The target is a viral thioredoxin-like fold domain-containing protein.

Target sequence: MKLATASWCVNCTPVKKYIEKHKLNIELLDIDKDMDEARKAGVRSIPALILEGKVSHIGAEQIINYLEEK

Starting nanobody, numbered sequentially: QVQLQESGGGLVQAGGSLRLSCAASGRISGLNPAGWYRQAPGKERELVATITRGGDTKYADSVRGRFTIARDNAKNTVYLQMNSLNPEDTAVYYCNAAVQLIETGKPVFYWGQGTQVTVSS

All structures and binding outcomes here are computed predictions, not laboratory measurements.

## Trial 1: Gly35

Problem: The binder's Gly35, in CDR1, grazes the target's Met35. What does Gly35 to Ile do?

Solution: Computed binding goes down, and no reliable pose emerges. A branched side chain probably lacks room here.

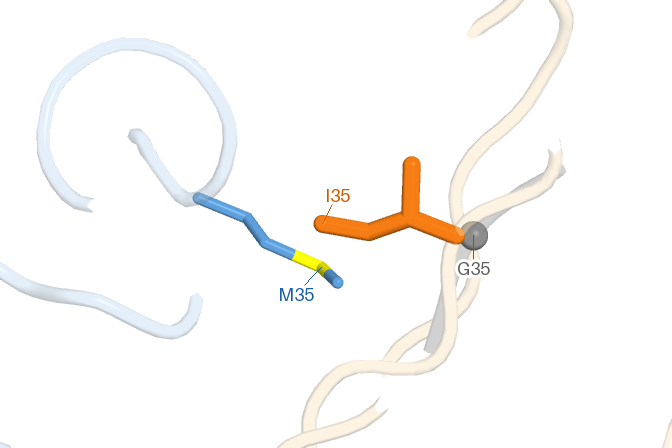
Gly35 to Ile, overlaid on the earlier pose near target Met35, with the old side chain gray, the new orange and target residues blue. Each close-up shows one of several predicted models, with close polar atoms joined by dashes; the text goes by what most predictions agree on, which may be fewer bonds.

## Trial 2: Pro33

Problem: Pro33, in CDR1, rests against the target's Trp8, Ile31 and Asp32. How does Pro33 to Lys fare?

Solution: The modelled interaction gets weaker, with placement uncertain. Despite the nearby aspartate, a long, charged side chain may suit this partly hydrophobic patch poorly.

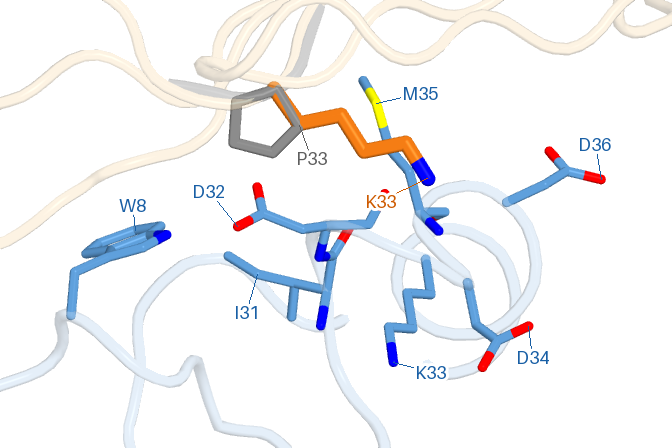
Pro33 to Lys, overlaid on the earlier pose near target Trp8 and Ile31 through Asp36.

## Trial 3: Phe109

Problem: Phe109, in CDR3, contacts the target's Ile31, Met35, Val43 and Arg44, and its backbone hydrogen-bonds to Arg44. What follows from Phe109 to Leu?

Solution: The replacement is expected to hurt, and yields no dependable pose. Leucine is hydrophobic too, but probably cannot fill the space as a flat ring does.

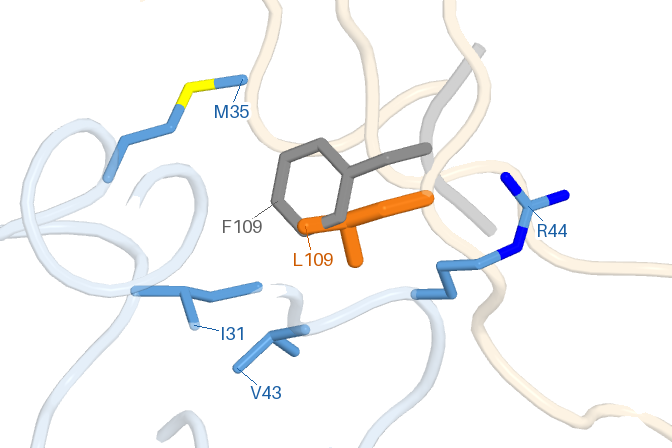
Phe109 to Leu, with target Ile31, Met35, Val43 and Arg44.

## Trial 4: Val108

Problem: Val108, in CDR3, only brushes the target's Arg44 and Ser45. What about Val108 to Asp?

Solution: Computed binding goes down, and the pose becomes uncertain. Aspartate could in principle pair with arginine, but may instead unsettle the extended backbone that valine favors.

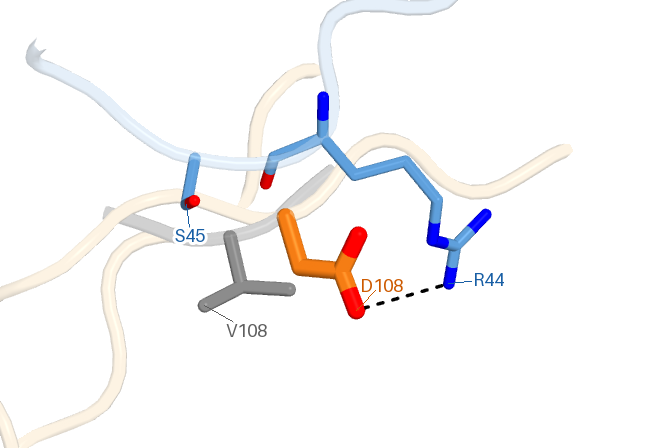
Val108 to Asp, with target Arg44 and Ser45.

## Trial 5: Thr104

Problem: Thr104, in CDR3, lightly touches the target's Asn11. Does Thr104 to Ser matter?

Solution: The modelled interaction stays about the same. Serine makes the same faint contact, suggesting that threonine's methyl group contributes little. The starting design remains the current lead.

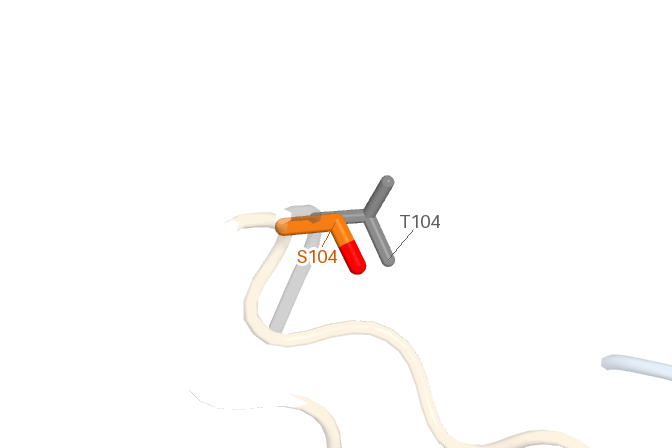
Thr104 to Ser, with no target residue close enough to draw.

## Trial 6: Phe109

Problem: The binder's Phe109 lies among the target's Ile31, Met35, Val43 and Arg44. What happens with Phe109 to Gly?

Solution: Computed binding goes down, with no trustworthy placement. Glycine can still form backbone hydrogen bonds, but losing the ring probably leaves a cavity and loosens the loop.

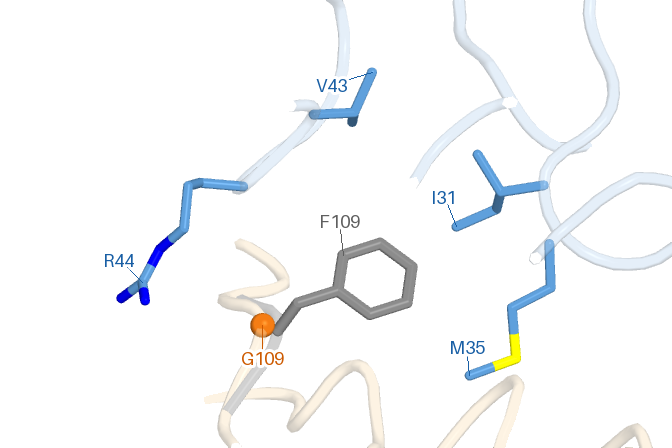
Phe109 to Gly, overlaid on the earlier pose near target Ile31, Met35, Val43 and Arg44.

## Trial 7: Ala34

Problem: Ala34, in CDR1, just reaches the target's Met35. What comes of Ala34 to Tyr?

Solution: This is expected to hurt, and the binder finds no convincing pose. The large ring may crowd the interface or the nanobody's own core.

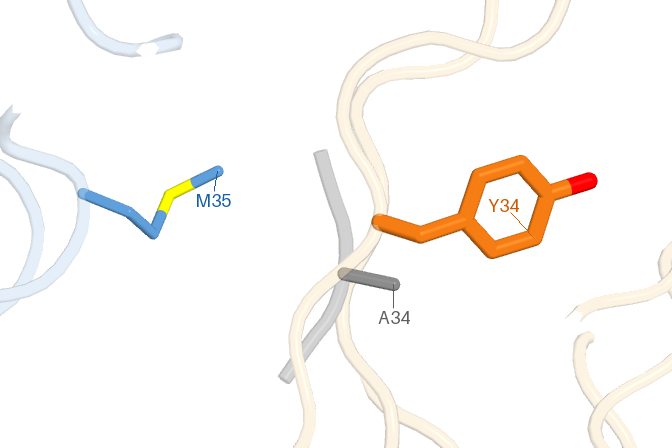
Ala34 to Tyr, with target Met35.

## Trial 8: Pro33

Problem: The binder's Pro33 touches the target's Trp8, Ile31 and Asp32. What does Pro33 to Val do?

Solution: Computed binding goes up sharply, and this becomes the current lead. Valine keeps target Ile31 and Asp32 and trades Trp8 for Met35, while binder Phe109 loses contact with target Val43. Unlike lysine, valine is compact and nonpolar, and it probably fits the Ile31 and Met35 surface better than proline's ring.

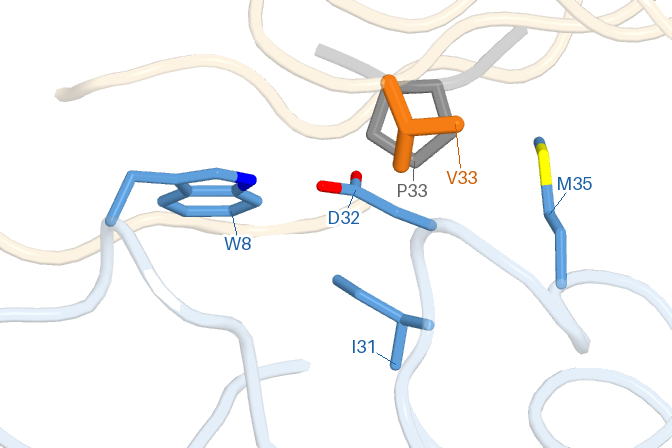
Pro33 to Val, with target Trp8, Ile31, Asp32 and Met35.

## Trial 9: Asn96

Problem: Asn96, in CDR3, leans on the target's Met35. How does Asn96 to Ser compare with the current lead?

Solution: Computed binding holds about steady, so the replacement is not kept. Serine only skims target Met35 and Arg39, and packing against Arg39 passes from binder Tyr37 to Phe109. These small shifts may offset one another.

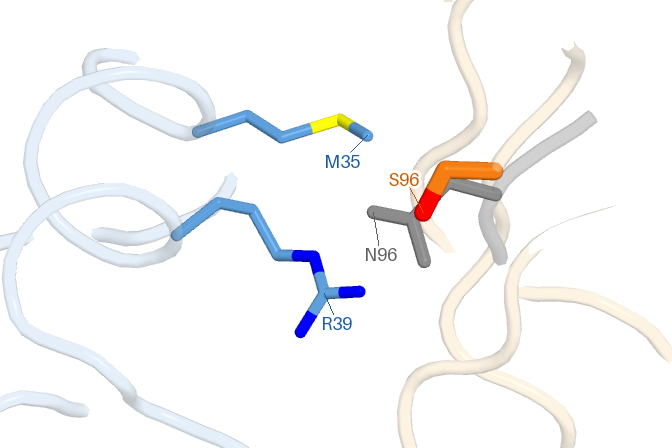
Asn96 to Ser, with target Met35 and Arg39.

## Trial 10: Phe109

Problem: The current lead's Phe109 contacts the target's Ile31, Met35 and Arg44, sharing a backbone hydrogen bond with Arg44. What about Phe109 to Tyr?

Solution: The modelled interaction gets much weaker, leaving no credible pose. The added hydroxyl may clash or be buried without a partner. Alongside leucine and glycine, this suggests a site closely matched to phenylalanine.

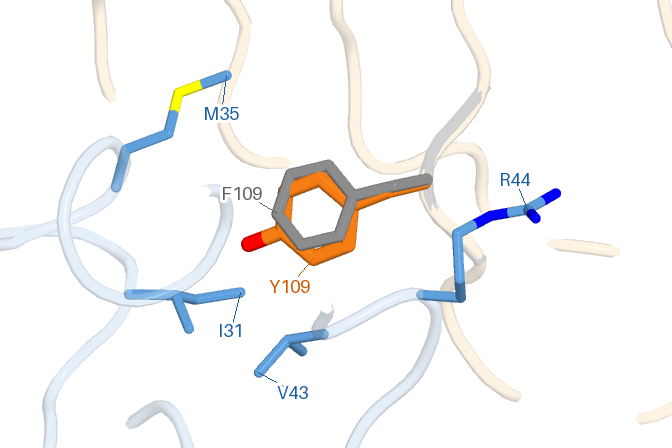
Phe109 to Tyr, overlaid on the earlier pose near target Ile31, Met35, Val43 and Arg44.

## Trial 11: Asn32

Problem: Asn32, in CDR1, sits against the target's Trp8. What follows from Asn32 to Thr?

Solution: Computed binding goes down. Threonine still meets Trp8, and binder Arg53 and Phe109 gain contacts with target Trp8 and Val43, respectively. The contacts do not explain the decline.

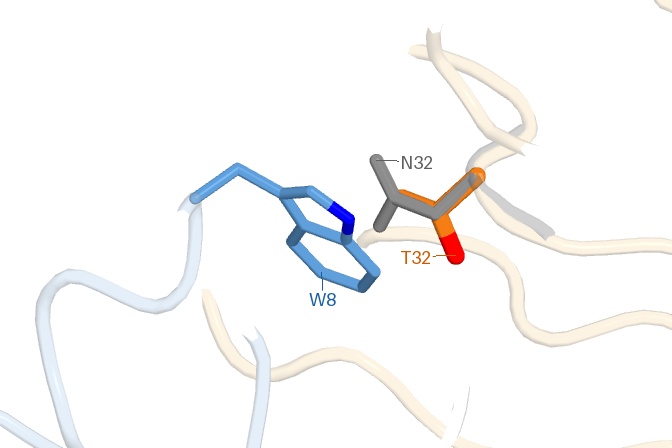
Asn32 to Thr, with target Trp8.

## Trial 12: Pro107

Problem: Pro107, in CDR3, lies against the target's Trp8 and Ile46. What happens with Pro107 to Thr?

Solution: The replacement is expected to help, and joins Val33 in the current lead. Threonine keeps both contacts, and a hydrogen bond appears between its backbone and that of Ile46. The loop may settle more comfortably without proline's constraint, though the new bond need not be the cause.

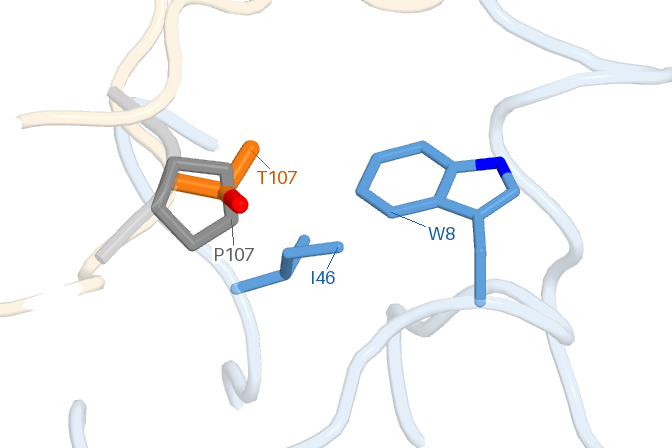
Pro107 to Thr, with target Trp8 and Ile46.

## Trial 13: Asn32

Problem: The binder's Asn32 still rests on the target's Trp8. How does Asn32 to Gly fare?

Solution: The modelled interaction is essentially unchanged, and asparagine stays. Glycine hardly reaches Trp8, but binder Arg53 and Gln100 now press against it, perhaps compensating.

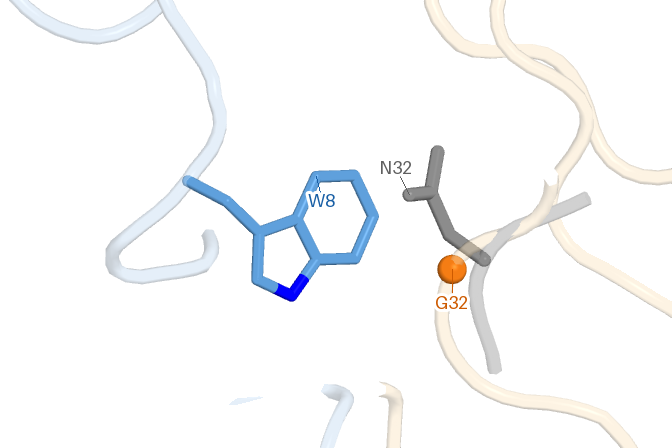
Asn32 to Gly, with target Trp8.

## Trial 14: Asn32

Problem: With the binder's Asn32 against the target's Trp8, what does Asn32 to Ser do?

Solution: Computed binding goes down. Serine keeps the Trp8 contact, joined by binder Arg53. Binder Tyr37 gains a hydrogen bond to target Arg39, while binder Thr50 loses target Met35. These mixed changes give no clear cause, but asparagine and glycine both tolerate backbone turns that serine and threonine adopt less readily, so loop shape may matter.

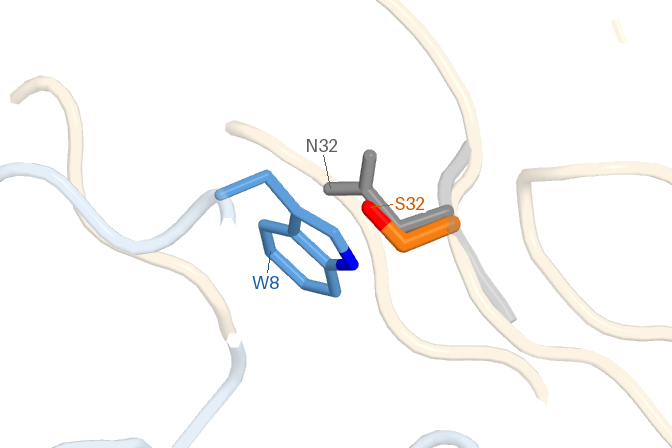
Asn32 to Ser, with target Trp8.

## Trial 15: Gln100

Problem: Gln100, in CDR3, has no consistent contact with the target. Does Gln100 to Thr matter?

Solution: The modelled interaction gets stronger, and the current lead now carries Val33, Thr100 and Thr107. The new threonine only grazes target Trp8, which hardly explains the gain. Its shorter, branched side chain may steady the loop.

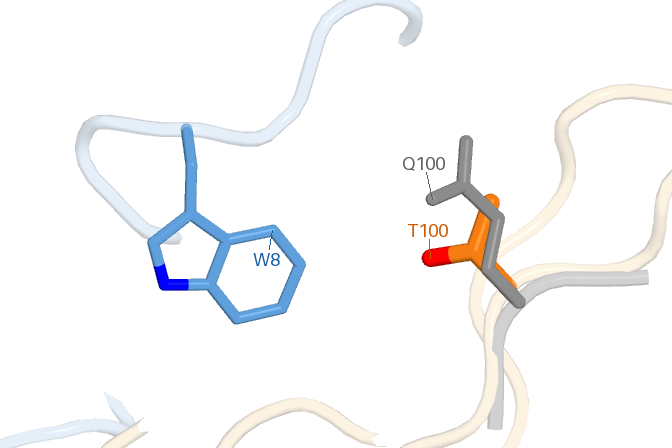
Gln100 to Thr, with target Trp8.

## Trial 16: Thr107

Problem: The binder's Thr107 contacts the target's Trp8 and Ile46, with a backbone hydrogen bond to Ile46. What comes of Thr107 to Pro?

Solution: The reversal is expected to hurt, so threonine stays. Proline retains both contacts and the hydrogen bond, but the backbone of binder Gly105 loses its bond to target Asn11. Threonine's advantage therefore seems to lie in loop shape more than in the Ile46 bond.

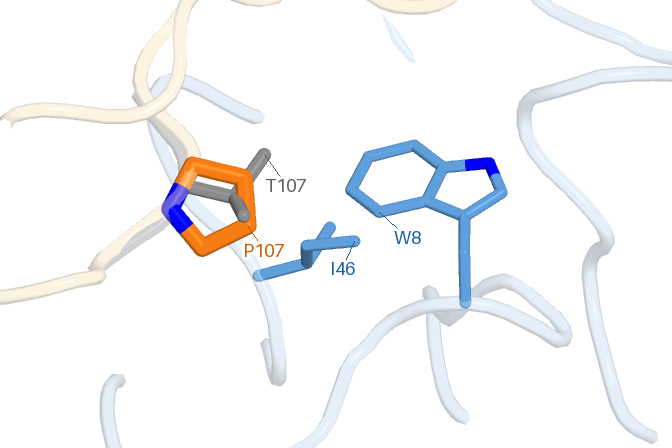
Thr107 to Pro, with target Trp8 and Ile46.

## What the target wants

The best design combines Pro33 to Val, Gln100 to Thr and Pro107 to Thr. Its predicted binding is far stronger than the start's, and its interface is modelled with confidence.

Final sequence: QVQLQESGGGLVQAGGSLRLSCAASGRISGLNVAGWYRQAPGKERELVATITRGGDTKYADSVRGRFTIARDNAKNTVYLQMNSLNPEDTAVYYCNAAVTLIETGKTVFYWGQGTQVTVSS

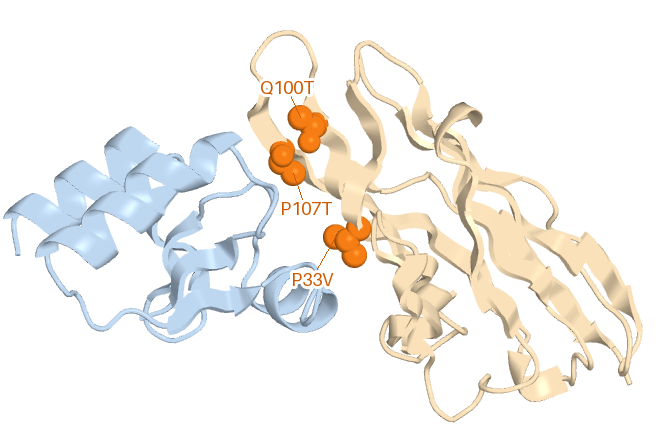
The final complex, with the target pale blue, the binder pale orange and the changed side chains as orange spheres.

The predictions favor covering the target's Ile31 and Met35 with two well-fitted nonpolar binder residues: a compact valine at 33 and phenylalanine at 109. In CDR3 they favor threonine at 100 and 107, with the backbones of binder Gly105, Thr107 and Phe109 hydrogen-bonding to target Asn11, Ile46 and Arg44, respectively. Binder position 32, beside target Trp8, does best with asparagine or glycine, and serine is tolerated at 96 and 104.

Around this center, binder Tyr37, Leu47 and Trp111 cover the target's Asp36 and Arg39, while Thr50, Thr52 and Lys58 meet target Met35, Asp32 and Lys33. None of these binder residues is varied, so their ideal side chains remain open.

In the binder, the predictions argue against bulk at 34 or 35, lysine at 33, aspartate at 108, serine or threonine at 32, proline at 107, and leucine, glycine or tyrosine at 109.